The target is a ketosteroid isomerase homolog.

Target sequence: MKTKLLTLLTFFSLLSITLTHAQESTLEKDVRELLDQYGSAVGSKSFSKMADCFHDDAMILPEGKPIVKGREEIIESFKWFESLDFAEQFIIEEVITAGEYSIARTRNIGSWKDPKTAESGNFEVKGLLILKPDQNGDLKIYRYMFNNNGK

Starting minibinder sequence: SAMVEAIEEILEEFFEAFVEFLMAEGEEEIEEFAEAFFDFAKSQVRPFNRPVVERQKKKLMKKLRKKLNQ

Structure prediction before any mutation:
């Protein structure tokens, strides 16, 4: 009786600790994988893979422009760089959690080149992303706000 | 997702060990204990991970029921 009860208490304590640790230790990895998936899709101009990074009702809040709402508008908003050589990398500066949401603050660095004119430039923006899982538990972008650092 | 994979693997390993312990102790109400296991697991994950626990529960309970009917 006492040995069986002690075994069960120890077992469930270990389960609790293990689940807690796994959730804490994998969050930044999953955020990084999502943002790398997005950056890769941008660089390869795979608009369907870019859309897969977002919730159906996601919103992008770009600097100086109207809010882009929903996956279809988000895809359309990315077509402006279709003719450019374009690259963007997310550097994760912090990740915090609030209920069902994870919040990532990023520094996004990148470059563009117009192959027709040879014109080129670099950019750096600060980003704030609200992330949440879909029905399968896969992390997706729910809200994405960014503005330029002047670079 | 590393989090989803980690949770799924943890639940499978712990659940299988739990069931083996219950069988070795001669417990007859294994399905009731299995339900309690997953209720506890749901309480130990953040709300956004509860669907992951529920999906893994359905898979593992199906396996358990097949095992108990053999």
């Amino acid at each position: 009786m006492k040995t069986k009860l002690l075994t069960l208490l120890t077992f469930f304590s270990l389960l609790s600790i293990t689940l807690t640790h796994a959730q804490e230790s994998t969050l930044e990895k999953d955020v990084r994988e999502l943002l790398d998936q997005y950056g890769s899709a941008v660089g390869s101009k795979s608009f369907s893979k870019m859309a897969d990074c977002f919730h159906d009702d996601a919103m992008i809040l770009p600097e100086g422009k109207p809010i882009v709402k929903g996956r279809e508008e988000i895809i359309e908003s990315f077509k402006w760089f279709e003719s450019l050589d374009f690259a963007e990398q997310f550097i994760i500066e912090e990740v915090i959690t609030a209920g069902e949401y994870s919040i990532a603050r990023t520094r996004n660095i990148g470059s563009w080149k117009d192959p027709k004119t040879a014109e080129s430039g670099n950019f750096e923006v600060k980003g704030l992303l609200i992330l949440k899982p879909d029905q399968n538990g896969d992390l997706k972008i729910y809200r994405y706000m960014f503005n330029n650092n002047g670079k | 997702s590393a989090m989803v994979e980690a949770i799924e693997e943890i639940l499978e390993e712990f659940f299988e060990a739990f069931v083996e312990f219950l069988m070795a102790e001669g417990e007859e109400e294994i399905e009731e204990f299995a339900e309690a296991f997953f209720d506890f697991a749901k309480s130990q994950v953040r709300p956004f991970n509860r669907p992951v626990v529920e999906r893994q529960k359905k898979k593992l309970m199906k396996k358990l029921r097949k095992k108990l009917n053999q």

None of these binders has been made or tested, so every structure and binding effect is a computed prediction.

## Q44I

In the binder's second helix, Gln44 hydrogen-bonds to the target's Ser16 and shares a backbone hydrogen bond with its Gln23. What happens when Q44I makes this position nonpolar?

The change is predicted to be harmless, but no help, and the parent stays. Ile44 rests against target Ser16 and Leu19, so nonpolar contact may offset the lost bonds.

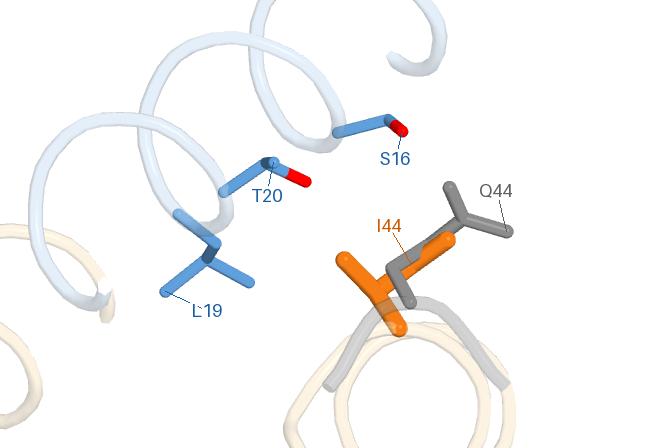
Q44I beside target Ser16 and Leu19, with the old side chain gray, the new one orange and target residues blue. These views use one predicted model apiece and draw its polar contacts as dashes; the text follows the consensus of the predictions, so the two can differ.

## V52A

Val52, in the binder's third helix, only grazes target Gly137. Does trimming it with V52A matter?

By the model, this candidate is about as likely to bind as the parent, which is retained. Ala52 makes no lasting contact with the target, and there was probably little to lose.

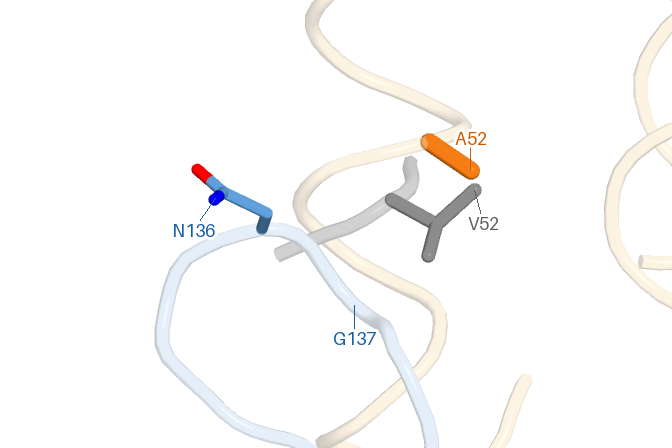
V52A near target Asn136 and Gly137.

## L11I

Leu11, in the binder's first helix, leans on target Leu19. What comes of shifting its branch point with L11I?

Expected affinity holds steady, and the change is set aside. Ile11 only brushes Leu19, while binder Ile7 picks up target Gln23, perhaps in compensation.

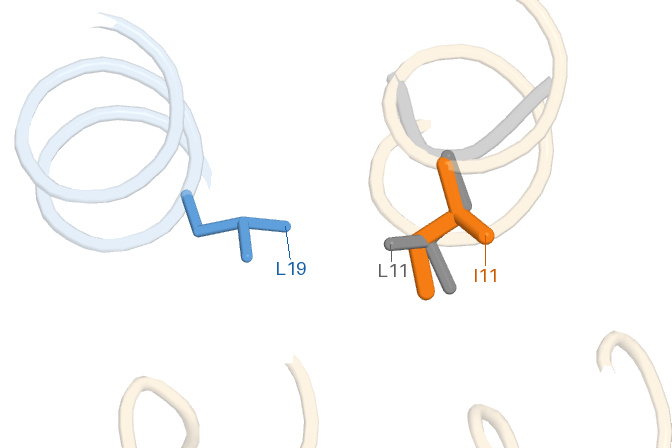
L11I beside target Leu19.

## E27K

Glu27, in a binder loop, forms a salt bridge with target Lys4. How does the charge reversal E27K fare?

It is predicted to be harmless, though it is not kept. Lys27 finds no stable partner, and binder Phe21 leaves target Thr7. The bridge may be worth little, as is common where water competes for the charges.

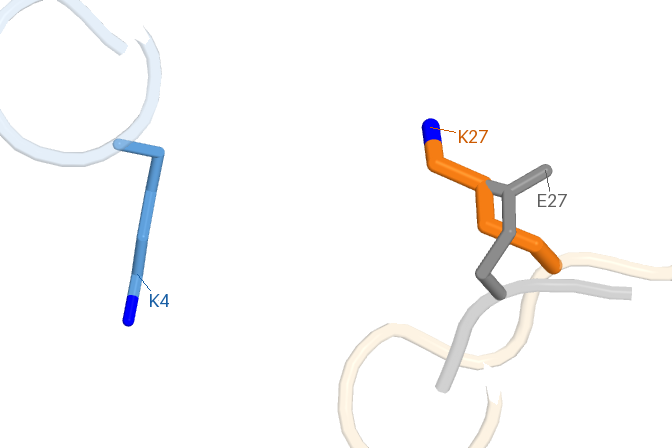
E27K near target Lys4.

## R46Y

The binder's loop residue Arg46 touches target Thr97 and has a backbone hydrogen bond with target Gln23. What does an aromatic ring do here, in R46Y?

The change is predicted to boost binding, and this candidate becomes the parent. Tyr46 keeps both interactions and also lies against Gln23. Binder Ile7 now reaches Gln23 too, and binder Phe48 reaches Thr97. The ring probably fills the space between the target's helix and strand better than flexible arginine.

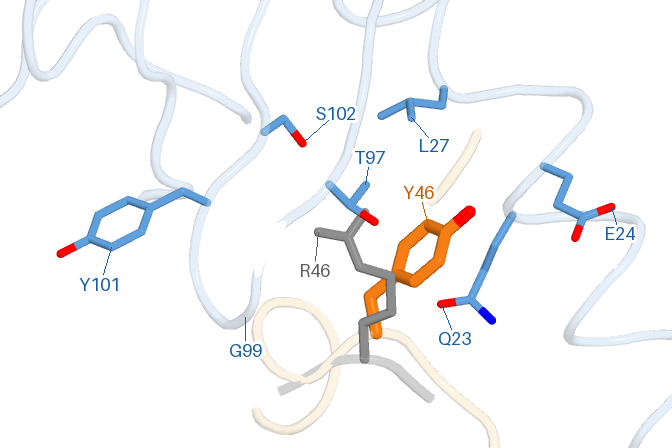
R46Y among target Gln23, Glu24, Leu27 and Thr97.

## V45Y

Next door in the binder loop, Val45 sits against target Leu19 and Gln23. What about a tyrosine here as well, with V45Y?

This candidate is less likely to bind, by the model, and is dropped. Tyr45 keeps both partners and its neighbours gain contacts, but binder Ser1, Met3 and Ile7 lose their links to target Asp30, Thr26 and Gln23, respectively. The bulkier ring may nudge the binder's N-terminal end away.

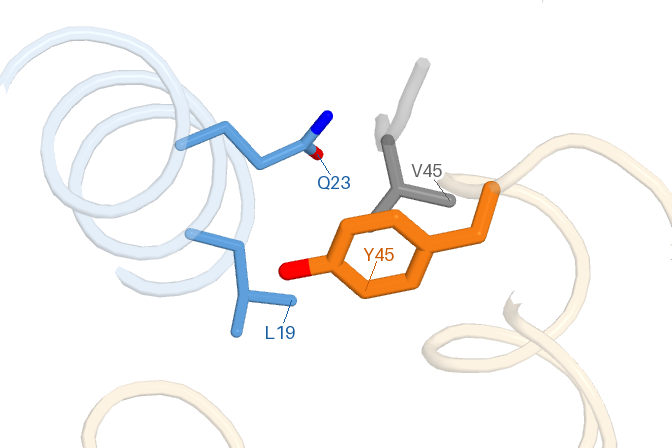
V45Y beside target Leu19 and Gln23.

## F21Y

Phe21, in the binder's first helix, meets target Lys4, Thr7 and Leu8. Can the single hydroxyl added by F21Y make a difference?

It is expected to enhance affinity, and joins R46Y in the parent. Tyr21 touches the same residues as before, so the contacts do not explain the gain.

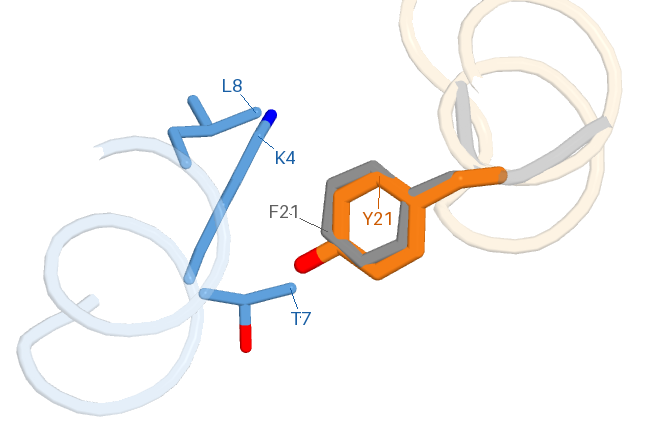
F21Y beside target Lys4, Thr7 and Leu8.

## F48S

In the binder's third helix, Phe48 nestles among target Thr97, Glu100, Tyr101 and Pro133. What if F48S puts a small polar residue there?

Binding is predicted to diminish, so phenylalanine stays. Ser48 hydrogen-bonds to Glu100 and still touches Pro133, but binder Tyr46 shifts off Thr97. The new bonds apparently cannot repay the loss of the ring's broad contact.

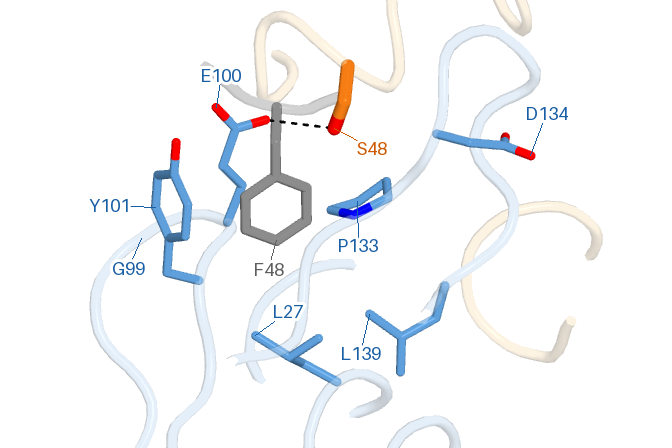
F48S among target Glu100, Tyr101 and Pro133.

## F33R

Phe33, in the binder's second helix, makes only glancing contact with target Leu8. How is a charge received here, in F33R?

The model finds binding about equally likely, and the parent stands. Arg33 has no persistent target contact, binder Phe18 loses Leu8, and binder Tyr21 and Glu27 let go of target Lys4. This end of the interface seems forgiving.

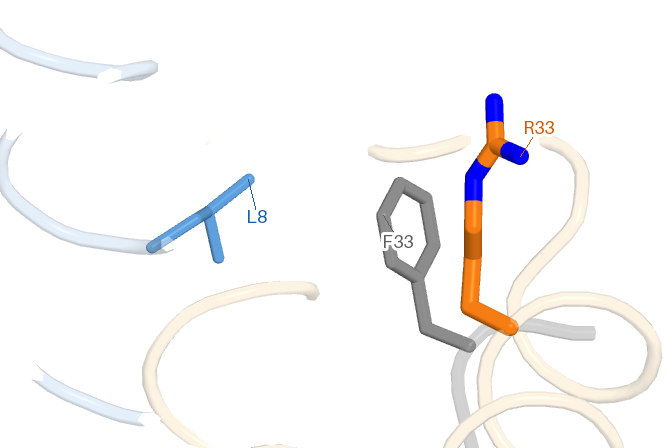
F33R near target Leu8.

## Y21Q

Binder Tyr21 lies along target Lys4, Thr7 and Leu8. What happens when Y21Q removes the ring but keeps a polar tip?

The change is predicted to be harmless, without displacing the parent. Gln21 contacts target Thr7 and Phe11, and nearby contacts reshuffle. A ring thus appears dispensable. Polarity may be what tyrosine and glutamine both offer over phenylalanine, though no hydrogen bond to the target supports that idea.

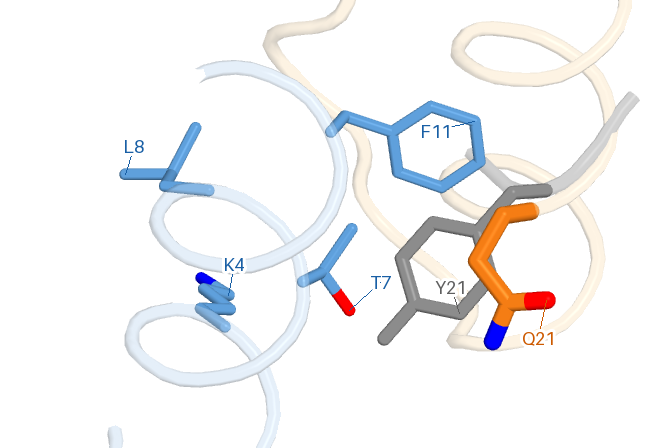
Y21Q among target Lys4, Thr7, Leu8 and Phe11.

## Y46D

The ring of binder Tyr46 spans target Gln23 and Thr97. How does a short acid serve this loop, in Y46D?

It is expected to reduce affinity sharply and is discarded. Asp46 retains only the backbone bond with Gln23, while binder Val4, Ile7 and Phe48 also lose contacts. Besides leaving a gap, aspartate may be repelled by the target's nearby Glu24.

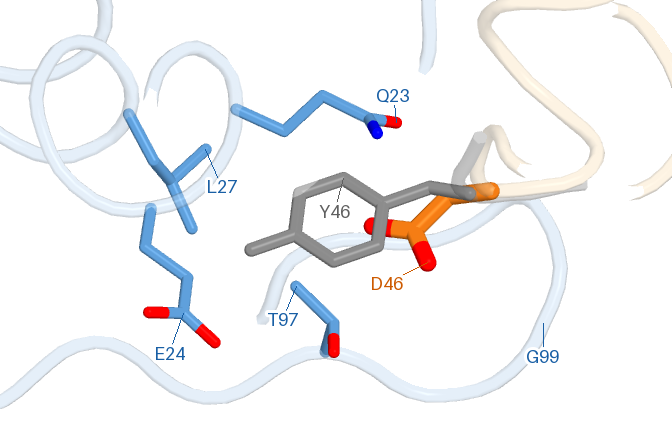
Y46D among target Gln23, Glu24 and Thr97.

## Y46S

Suppose binder Tyr46, with its hold on target Gln23 and Thr97, gives way to something small but uncharged. What does Y46S do?

It is predicted to be harmful, though less so than aspartate, and tyrosine remains. Ser46 likewise keeps only the backbone bond, and the contacts that binder Ile7 and Phe48 gained with R46Y disappear. The comparison suggests that losing the ring has one cost and adding negative charge another.

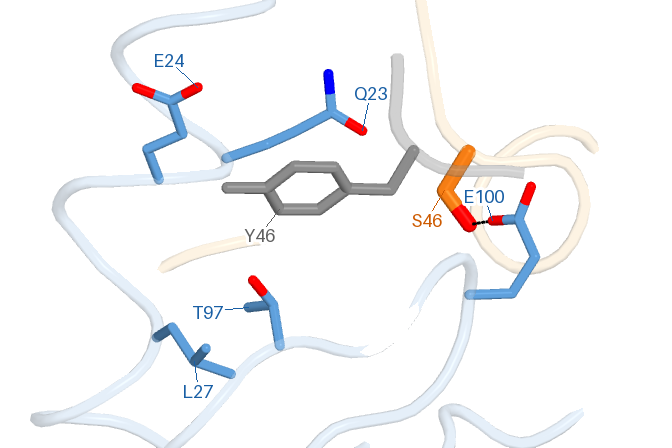
Y46S among target Gln23, Thr97 and Glu100.

## F14L

Midway along the binder's first helix, Phe14 covers target Phe11, Leu14, Leu15 and Thr18. What follows from the smaller hydrophobic side chain of F14L?

Predicted binding is essentially unchanged, and the parent is kept. The new leucine reaches only target Leu14 and Leu15. Binder Phe37 loses contacts too, but binder Ala17 and Tyr21 move onto target Phe11. This greasy stretch can probably fit together in several ways.

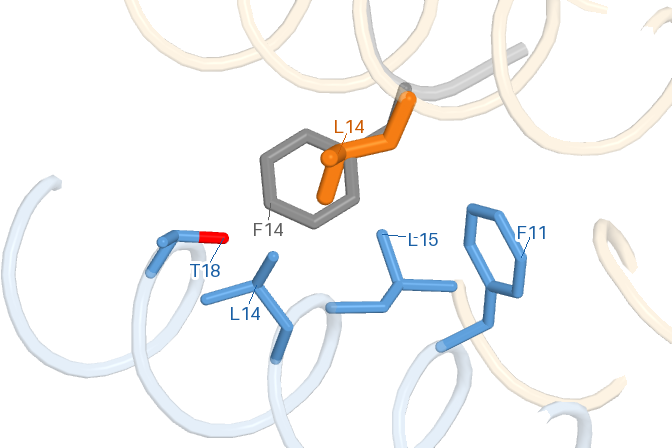
F14L against target Phe11, Leu14, Leu15 and Thr18.

## M3Y

Near the start of the binder's first helix, Met3 touches target Gln23, Thr26 and Leu27, with a backbone hydrogen bond to target Asp30. What is the effect of M3Y?

By the model, the candidate is far less likely to bind, and it goes no further. Tyr3 keeps Thr26 and Leu27 but loses Gln23 and the Asp30 bond. A rigid ring may not fit where methionine can bend, pulling the backbone out of position.

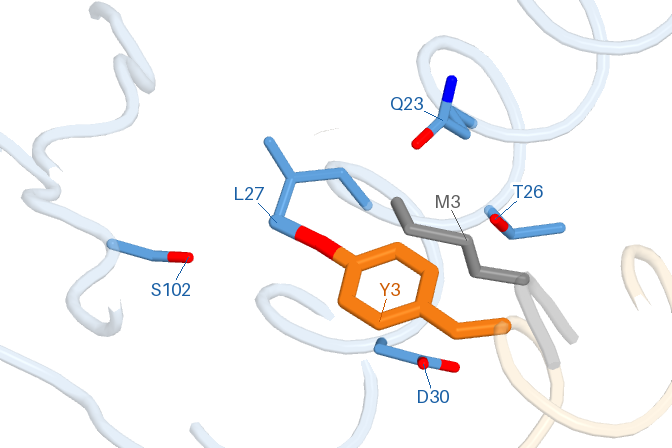
M3Y among target Gln23, Thr26, Leu27 and Asp30.

## N49F

Asn49, in the binder's third helix, hydrogen-bonds to target Gln23. What if N49F exchanges its amide for a nonpolar ring?

The change is predicted to diminish binding greatly and is rejected. Phe49 merely skims target Gly137, the Gln23 bond is gone, and binder Arg55 loses its bond to the backbone of target Asn136. The ring seems to give up polar interactions without finding a pocket in return.

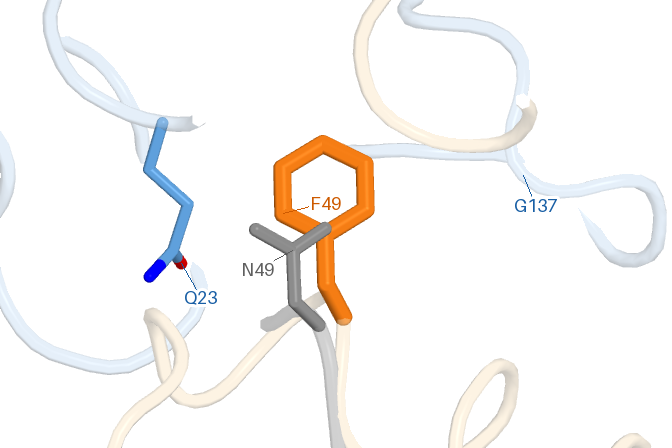
N49F near target Gln23 and Gly137.

## N49R

Take binder Asn49 again, bonded to target Gln23. How does a long, positively charged side chain compare, in N49R?

It is predicted to be helpful and enters the parent. Arg49 forms a salt bridge with target Asp30 and a hydrogen bond to the backbone of target Gly137. These probably outweigh the loss of the Gln23 bond and of contacts made by binder Val4 and Arg55. Set against phenylalanine, this suggests that size is acceptable when the side chain can reach polar partners.

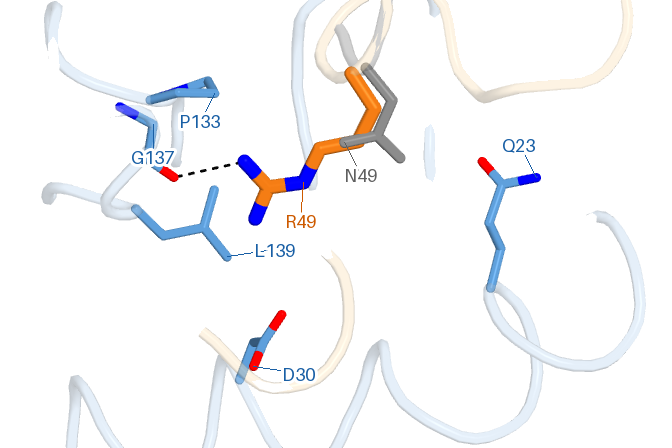
N49R among target Gln23, Asp30 and Gly137.

## E27Y

The binder's loop residue Glu27 still pairs with target Lys4. Does an aromatic replacement, E27Y, alter anything?

Affinity is expected to stay about the same, so the change is not adopted. Tyr27 lightly touches target Lys4 and Leu8. As with lysine at this position, the salt bridge appears expendable.

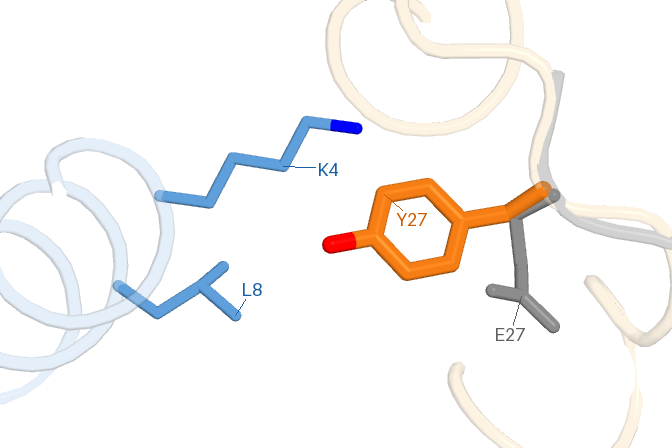
E27Y near target Lys4 and Leu8.

## F48Y

Binder Phe48 is now surrounded by target Thr97, Glu100, Tyr101, Ser102 and Pro133. What does adding a hydroxyl, through F48Y, do here?

It is expected to reduce affinity, and the parent keeps phenylalanine. Tyr48 retains Glu100 and Pro133 and gains target Leu139, but loses the rest. The site may be too snug for the hydroxyl, forcing the ring to shift. Like serine, tyrosine gives up Thr97 and Tyr101.

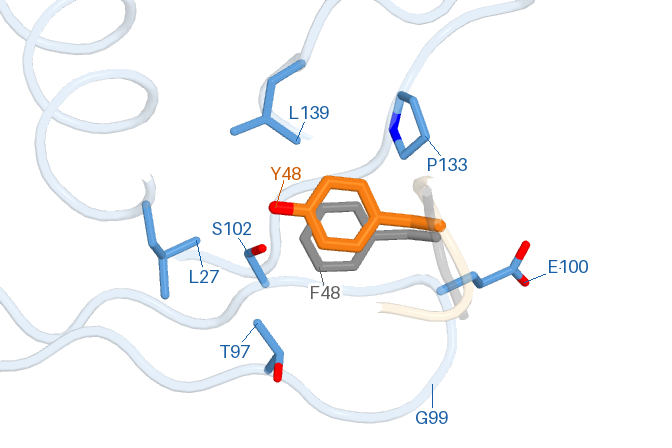
F48Y among target Thr97, Glu100, Pro133 and Leu139.

## What this target wants

The best design carries R46Y, F21Y and N49R. By the model, it is far more likely to bind than the starting design, and its interface is predicted with confidence.

Final sequence: SAMVEAIEEILEEFFEAFVEYLMAEGEEEIEEFAEAFFDFAKSQVYPFRRPVVERQKKKLMKKLRKKLNQ

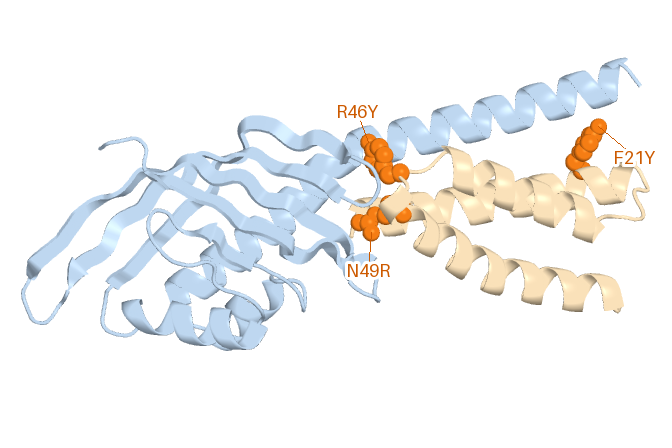
The final complex, with the target pale blue, the binder pale orange and the changed side chains as orange spheres.

The predictions are most sensitive where the target's helix from Gln23 to Asp30 meets its Thr97 and Pro133 region. There they favor a binder with flexible Met3, compact Val45, aromatic Tyr46, an unmodified phenyl ring at Phe48, and Arg49 reaching target Asp30. They disfavor tyrosine at binder positions 3, 45 and 48, small polar residues at 46 and 48, especially an acid at 46, and a nonpolar ring at 49.

The target's hydrophobic stretch from Leu8 to Leu19 is covered largely by binder Phe14, Phe18, Phe37 and Phe40, and it appears tolerant of conservative changes at binder positions 11 and 14. At position 21, the predictions favor tyrosine over phenylalanine, with glutamine about as good as tyrosine. The changes tried at 27, 33, 44 and 52 make little predicted difference.